Changing a nanobody against a HEPN domain-containing protein

The target, from a Longimicrobium sp. HEPN domain-containing protein: MAFDPERWLDVAEICCSTIPGVSREALLRTALNRAYYAALLALKQRIEAVQGVGAVPAWRTHDAIKQAIRMGGDSFEEIRKDLETLRKAREQADYVLSTEDLQRDSVHLSVTRSRRLIRNRIKALPEAEFRRLRVPRG

The starting nanobody: EVQLVESGGGLVQPGGSLRLSCAASGGTISEDVMGWFRQAPGKEREFVAAIDPSDSTTAYADSVKGRFTISADNSKNTAYLQMNSLKPEDTAVYYCAKEDTDAKIDWGQGTLVTVSS

Structure prediction before any mutation:
């Protein structure tokens, strides 16, 4: 049995709470990170379920999936939009150390976006759409 | 320019109900995530509820689950917060928020809810 990437959203939701002894900002940045990766890995899981384990190269997972769904046509349009929104929030959380640039309240909205993306778009899209994707090799 | 206008706040006794509205203009809500936040005096703003209007996916803070319901009406470009079984600790200024596809947040001006025993 493979790990279910949607479980990363359970972690993201916990990080939206206060945890004694842990920086509130670090938790919120972690929630944004997990919201993005949950969606990214849900896409990887769908692709590899039909194209085989290793079809998405581990060392370039972000880039390979982005390129594949860019070329996936209209069926992936809403997935591309949501994933890009999550990626932008994650990049701010991961790399921008200025506290003033972090929109802390957006974390809850981003986690909501990620759960919708996984449940209603990535998991709802027909298997054939993932089978036809061209995943770049290395 | 996106504008969010909240309405429906007021004074209510414990156990009562209120319905807040957040009307959006200058952009549609159907591709965004809508949320309600609140800020009590002397406290940080805290998350209350969120909805994705495109498919009605929702999220709630633990303190309001079972009592509050967020909804959206895409035809009216409006999000709602139905607040039931109100408690004094729900007293706060309630803010509507909208996250766009660039992860940018737009905020309303807030509407005061007072739950007074």
């Amino acid at each position: 049995m493979a790990f279910d990437p949607e479980r990363w959203l359970d972690v993201a939701e916990i990080c939206c709470s206060t945890i004694p002894g842990v920086s509130r900002e670090a938790l919120l940045r972690t929630a944004l990170n997990r919201a993005y990766y949950a969606a990214l890995l849900a896409l990887k899981q769908r692709i590899e379920a039909v194209q085989g384990v290793g079809a998405v190269p581990a060392w370039r997972t972000h880039d390979a999936i982005k390129q594949a769904i860019r070329m996936g046509g209209d069926s992936f349009e809403e997935i591309r939009k949501d994933l890009e929104t999550l990626r932008k929030a994650r990049e701010q959380a991961d790399y921008v150390l200025s506290t003033e640039d972090l929109q802390r309240d957006s974390v809850h909205l981003s986690v909501t976006r990620s759960r919708r993306l996984i449940r209603n778009r990535i998991k709802a899209l027909p298997e054939a759409e993932f089978r036809r994707l061209r995943v770049p090799r290395g | 320019e996106v504008q969010l206008v909240e309405s429906g706040g007021g004074l209510v006794q414990p156990g009562g109900s209120l319905r807040l509205s957040c009307a959006a203009s200058g952009g549609t809500i159907s591709e965004d995530v809508m949320g309600w936040f609140r800020q009590a005096p002397g406290k940080e703003r805290e998350f209350v509820a969120a909805i994705d209007p495109s498919d009605s996916t929702t999220a709630y803070a633990d303190s309001v689950k079972g009592r509050f319901t967020i909804s959206a009406d895409n035809s009216k470009n409006t999000a709602y917060l139905q607040m039931n079984s109100l408690k004094p600790e729900d007293t706060a200024v309630y803010y509507c928020a909208k996250e766009d596809t660039d992860a940018k947040i737009d905020w309303g001006q807030g509407t005061l809810v007072t739950v007074s025993s």

The site is mostly helical. It centers on the target stretch from D105 to R121, where L109 and T112 offer nonpolar surface beside the positively charged R113, R115 and R116. Target K81, T85, K88 and A89 lie alongside. The binder meets this surface with all three CDR loops and with framework residues F37, R45, F47 and W107.

Residues are numbered sequentially along each chain, not by an antibody scheme. Every structure and binding outcome here is a computational prediction, not a measurement. Each mutant is made from the running best, initially the starting nanobody, and compared with it.

Q: What does D102->N in CDR3 do?

A: Predicted affinity is about the same. Binder D102 forms a salt bridge with target K88, and the similarly sized but neutral asparagine forms a hydrogen bond to that lysine. A polar contact seems to serve about as well as a charged one here. The starting nanobody remains the running best.

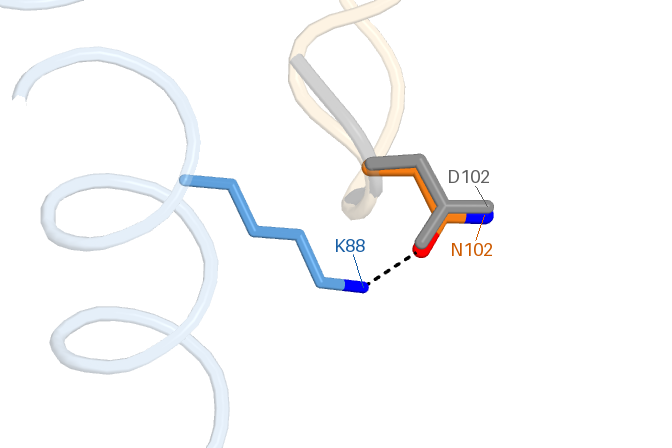
D102->N beside target K88, with the old side chain in gray, the new one in orange and the target in blue. Only one of the repeated predictions is pictured each time, with dashes for its possible hydrogen bonds; some don't hold up in repeat predictions, and the text doesn't count them.

Q: How does T57->V in CDR2 fare?

A: Predicted affinity is higher. Threonine rests against target R116 and hydrogen-bonds to target N120. Valine has a methyl in place of the hydroxyl, so it gives up that bond and lies against both target R115 and R116, whose long carbon stems may suit a nonpolar neighbor.

Other contacts shift too and may contribute. Binder D55 gains a salt bridge with target R121 and binder E31 a backbone hydrogen bond with target R116, while binder S54 loses its hydrogen bonds to those arginines. This mutant becomes the running best.

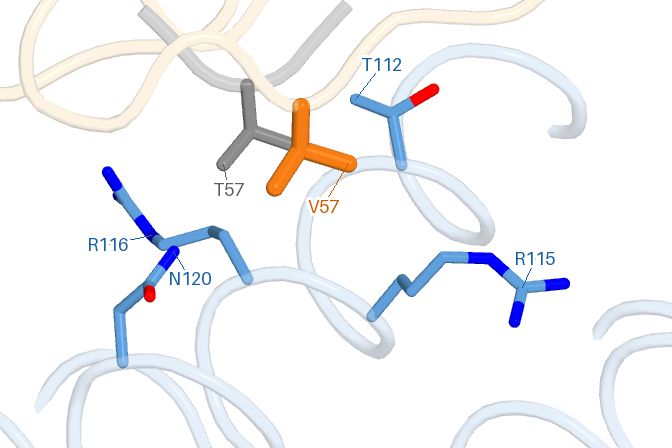
T57->V with target T112, R115, R116 and N120.

Q: What comes of D55->N/V57->A, both in CDR2?

A: The pair lowers predicted affinity. Binder D55 sits against target N120 and pairs with the charge of target R121, whereas asparagine finds no lasting partner. Alanine at 57 still touches target R116 but no longer reaches R115. Either loss could account for the result, and neither change is kept.

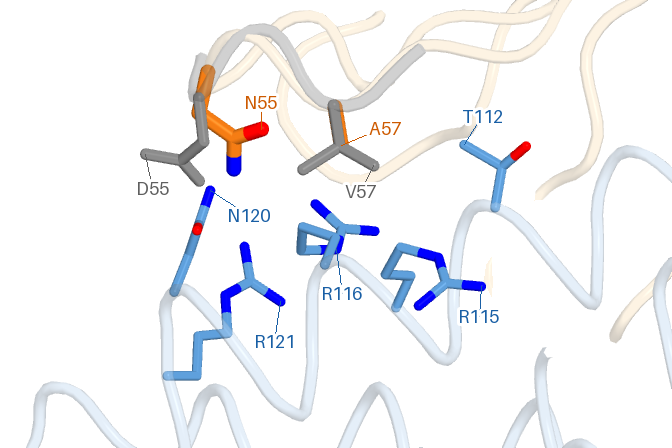
D55->N/V57->A with target R115, R116, N120 and R121.

Q: What about D32->S/D52->L, in CDR1 and CDR2?

A: This mutant has lower predicted affinity and is set aside. Position 32 only grazes target R113 with either side chain. Leucine at 52 spreads over target T112, R113 and R116 but cannot make the aspartate's salt bridge with R116, and binder V33 and A50 lose touch with target T112. Binder D55 picks up a bridge to target R116, apparently without making up the difference. Lost charge or crowding at 52 is plausible, though the changes are not separated.

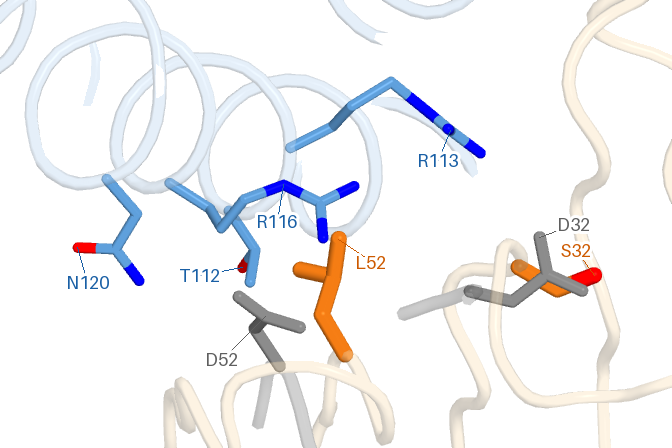
D32->S/D52->L with target T112, R113, R116 and N120.

Q: What is the effect of V33->I in CDR1?

A: It leaves predicted affinity essentially unchanged. Both side chains nestle against target L109, T112 and R113, so the extra carbon appears to fit without reaching anything new. The running best keeps valine.

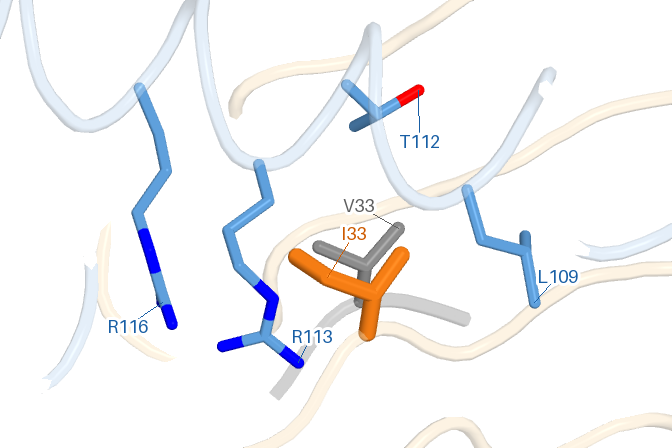
V33->I with target L109, T112, R113 and R116.

Q: How does E99->R/D102->K in CDR3 turn out?

A: Predicted affinity is far lower. In the running best, binder E99 lies against target L109, hydrogen-bonds to S110 and forms a salt bridge with R113, while binder D102 pairs with target K88. The mutant cannot be placed reliably on the target, so its contacts are unknown. Both changes put positive charge where positive partners await, which makes repulsion a likely cause. Neither is carried forward.

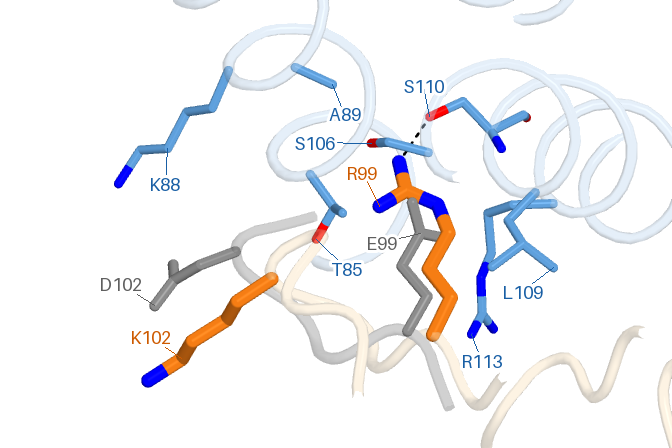
E99->R/D102->K with target K88, L109, S110 and R113.

Q: What happens with D102->E/I105->R, also in CDR3?

A: The result is much lower predicted affinity, with no trustworthy model of the complex. Glutamate keeps the charge that pairs with target K88 but carries it farther out. Arginine replaces an isoleucine that sits against target D105, S106 and L109. A long, charged side chain may fit that spot poorly despite the nearby acid, but the blame cannot be divided. The running best stands.

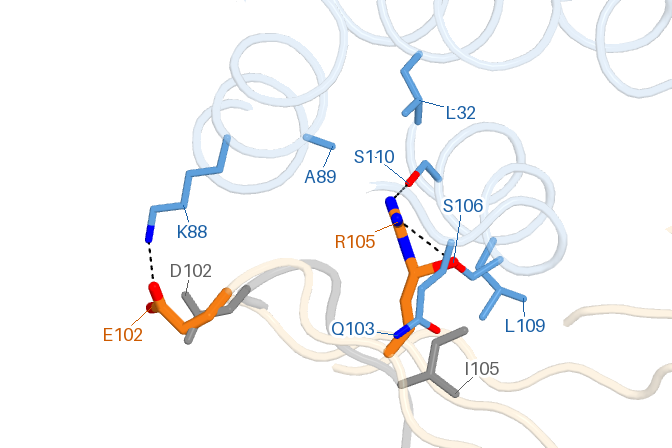
D102->E/I105->R with target K88, Q103, S106 and L109.

Q: Where does A50->G/T101->N, in CDR2 and CDR3, lead?

A: It leads to far lower predicted affinity, and the mutant is dropped. Beforehand, binder A50 touches target T112 and binder T101 has a backbone hydrogen bond with target T85. Afterward, the binding arrangement is too uncertain to read. Glycine removes a methyl and loosens the backbone, while asparagine lacks threonine's branching next to the backbone, so either might unsettle its loop.

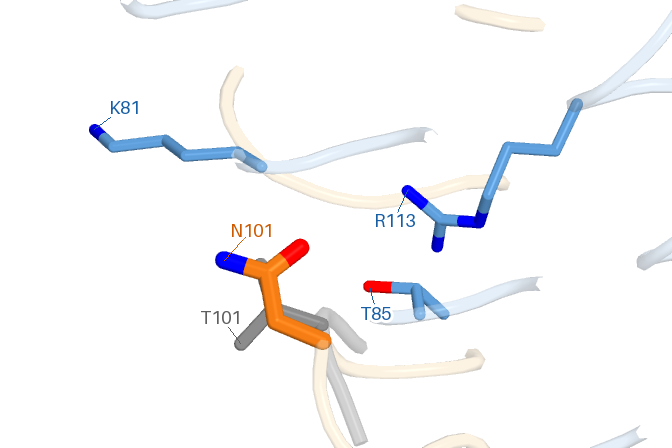
The T101->N change with target K81, T85 and R113.

Q: What does S56->D in CDR2 do?

A: Predicted affinity is lower, so serine stays. Neither residue keeps up any contact with the target, and the contacts do not explain this result.

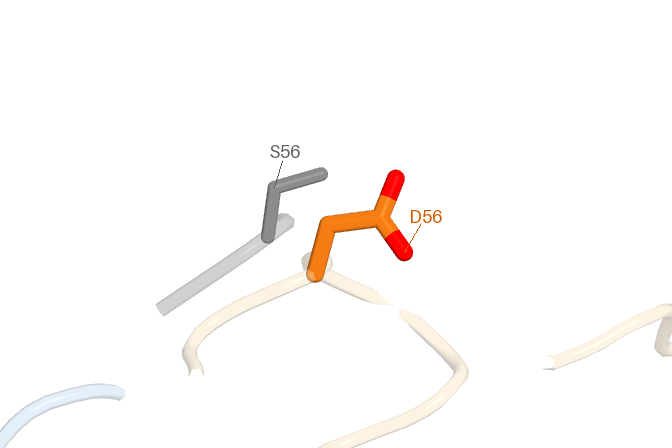
S56->D, with no target residue near enough to be drawn.

Q: How does V57->T/I105->V, in CDR2 and CDR3, compare?

A: It comes out lower in predicted affinity. Restoring threonine brings back the hydrogen bond to target N120 at the expense of contact with target R115 and R116, and binder D55 loses its bridge to target R121. The shorter valine at 105 touches target S106 but no longer D105 or L109. The reversal at 57 fits the earlier result there, leaving the share of position 105 uncertain. Both changes are discarded.

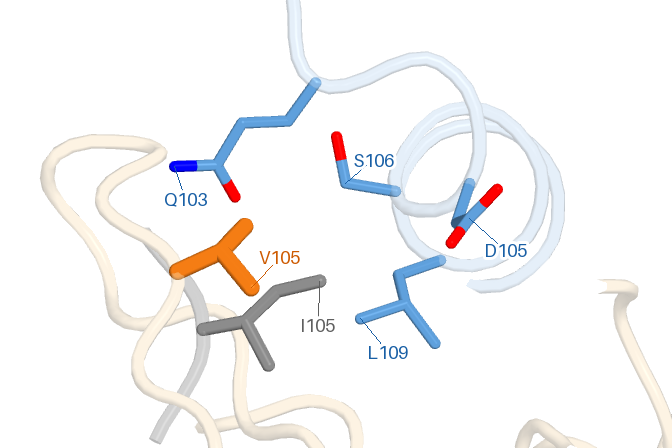
The I105->V change with target Q103, D105, S106 and L109.

Q: What comes of V33->I/I105->L, in CDR1 and CDR3?

A: Predicted affinity is far higher. Isoleucine at 33 keeps valine's contacts with target L109, T112 and R113 and now also reaches R116. Leucine at 105 stays against target D105 and S106 but lets go of L109. Nearby, binder A103 gains contact with target A89 and a backbone hydrogen bond with S106. Binder E99 adds a bond to the backbone of target S110, while binder D100 loses its backbone bond with target R113.

Since V33->I alone makes little difference, the gain appears to need leucine at 105, by itself or together with I33. Its different branching may let CDR3 settle more closely. This mutant, which retains V57, becomes the running best.

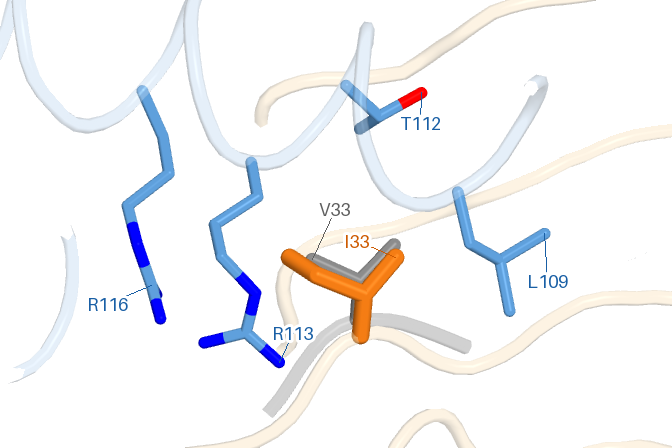
The V33->I change with target L109, T112, R113 and R116.

Q: What about S54->T/L105->F, in CDR2 and CDR3?

A: Together they give lower predicted affinity. In the running best, binder S54 hydrogen-bonds to target R121, but threonine makes no consistent contact. Phenylalanine at 105 keeps target D105 and S106 and adds L109, yet the newly gained hydrogen bonds of binder E99 and A103 disappear. The ring may displace CDR3, or the loss at 54 may matter. Neither change is kept.

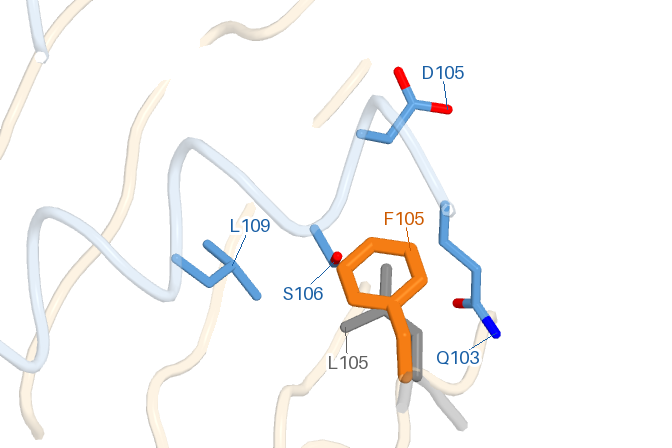
The L105->F change with target Q103, D105, S106 and L109.

Q: How does D52->G/D55->L in CDR2 fare?

A: Predicted affinity is lower, and the running best holds. Glycine at 52 hardly reaches target R116, where aspartate makes close contact and a salt bridge. Leucine at 55 keeps neither the contact with target N120 nor the bridge to R121. This arginine-rich end of the site seems to prefer acidic partners, although the cost of each change is unknown.

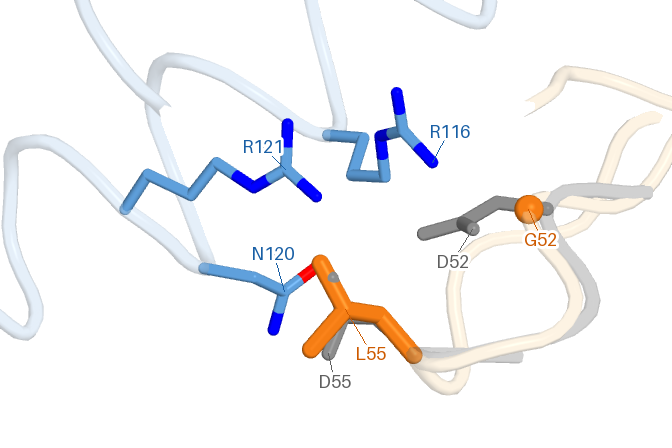
D52->G/D55->L with target R116, N120 and R121.

Q: What is the effect of E99->L in CDR3?

A: This single change makes predicted affinity far lower. Leucine preserves the contact with target L109 and the backbone hydrogen bond with R113, but loses the salt bridge to R113 and the hydrogen bonds to S110. Farther away, binder I33 parts from target R116 and binder A103 from target A89. The carboxylate probably anchors the loop in a way that nonpolar bulk cannot, and E99 stays.

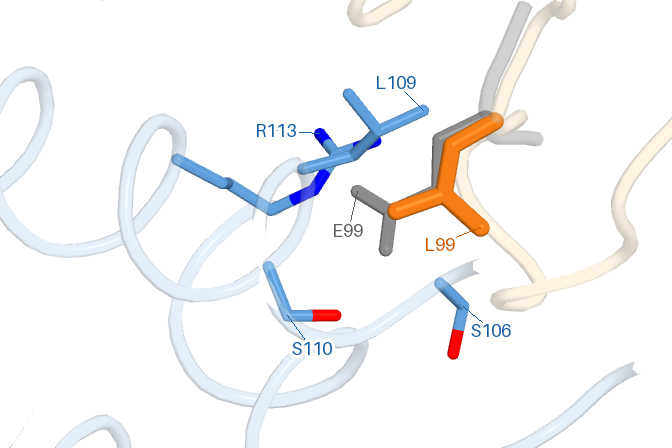
E99->L with target S106, L109, S110 and R113.

Q: What happens with I33->S/D100->E, in CDR1 and CDR3?

A: Predicted affinity is much lower, and no dependable binding geometry emerges. Binder I33 covers target L109, T112, R113 and R116, whereas binder D100 only brushes target T85 and R113. A small polar serine in that central patch is the more obvious suspect, but the longer acid at 100 cannot be ruled out. The mutant is set aside.

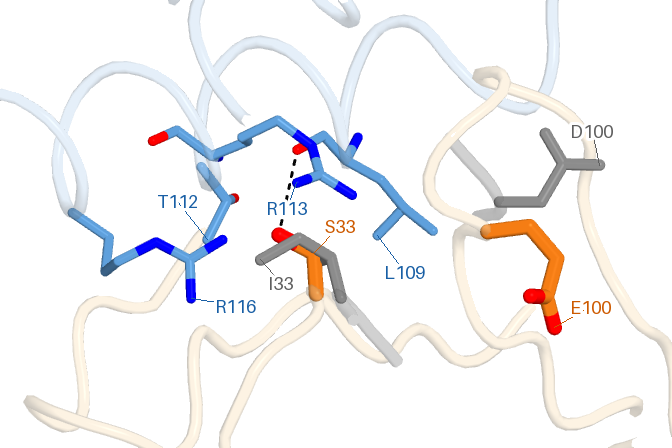
I33->S/D100->E with target L109, T112, R113 and R116.

Q: What does S56->D do in the current running best?

A: Predicted affinity stays about level, and the change is not adopted. Again, neither serine nor aspartate has a stable target partner. The contacts do not show why the outcome differs between the two backgrounds.

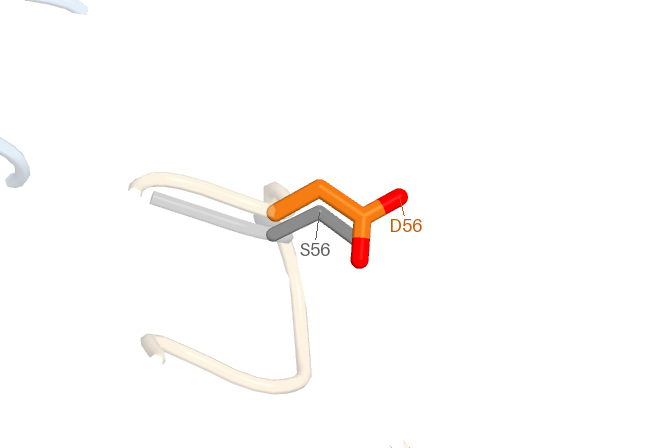
S56->D, with no target residue close enough to appear.

The best design overall carries V33->I/T57->V/I105->L. Its predicted affinity is far higher than that of the starting nanobody, and its interface is modelled with confidence.

Its sequence: EVQLVESGGGLVQPGGSLRLSCAASGGTISEDIMGWFRQAPGKEREFVAAIDPSDSVTAYADSVKGRFTISADNSKNTAYLQMNSLKPEDTAVYYCAKEDTDAKLDWGQGTLVTVSS

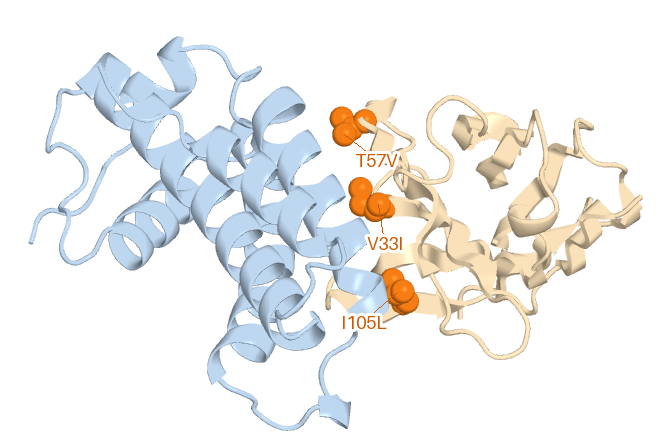
The whole final complex, with the target in pale blue, the binder in pale orange and the side chains of V33->I/T57->V/I105->L as orange spheres.

Against this target, the predictions favor acids placed directly opposite its arginines. The clearest case is binder E99, facing target S110 and R113. Binder D52 and D55, facing target R116 and R121, also look valuable, though that evidence comes from paired changes. Opposite target K88, either aspartate or asparagine serves at binder 102.

They also favor medium-sized aliphatic side chains: isoleucine or valine at binder 33 over target L109 and T112, valine at 57 along target R115 and R116, and leucine at 105, in combination with binder I33, against target D105 and S106. Binder F37, R45, F47 and W107 meet target D105, H108 and L109, but no mutant tests them.

The predictions argue against removing the arginine-facing acids, and show no benefit from an extra acid at binder 56, which has no partner. Less certainly, because these changes come in pairs, they discourage positive charge at binder 99, 102 or 105, smaller side chains at 33, 50, 57 or 105, and an aromatic ring at 105.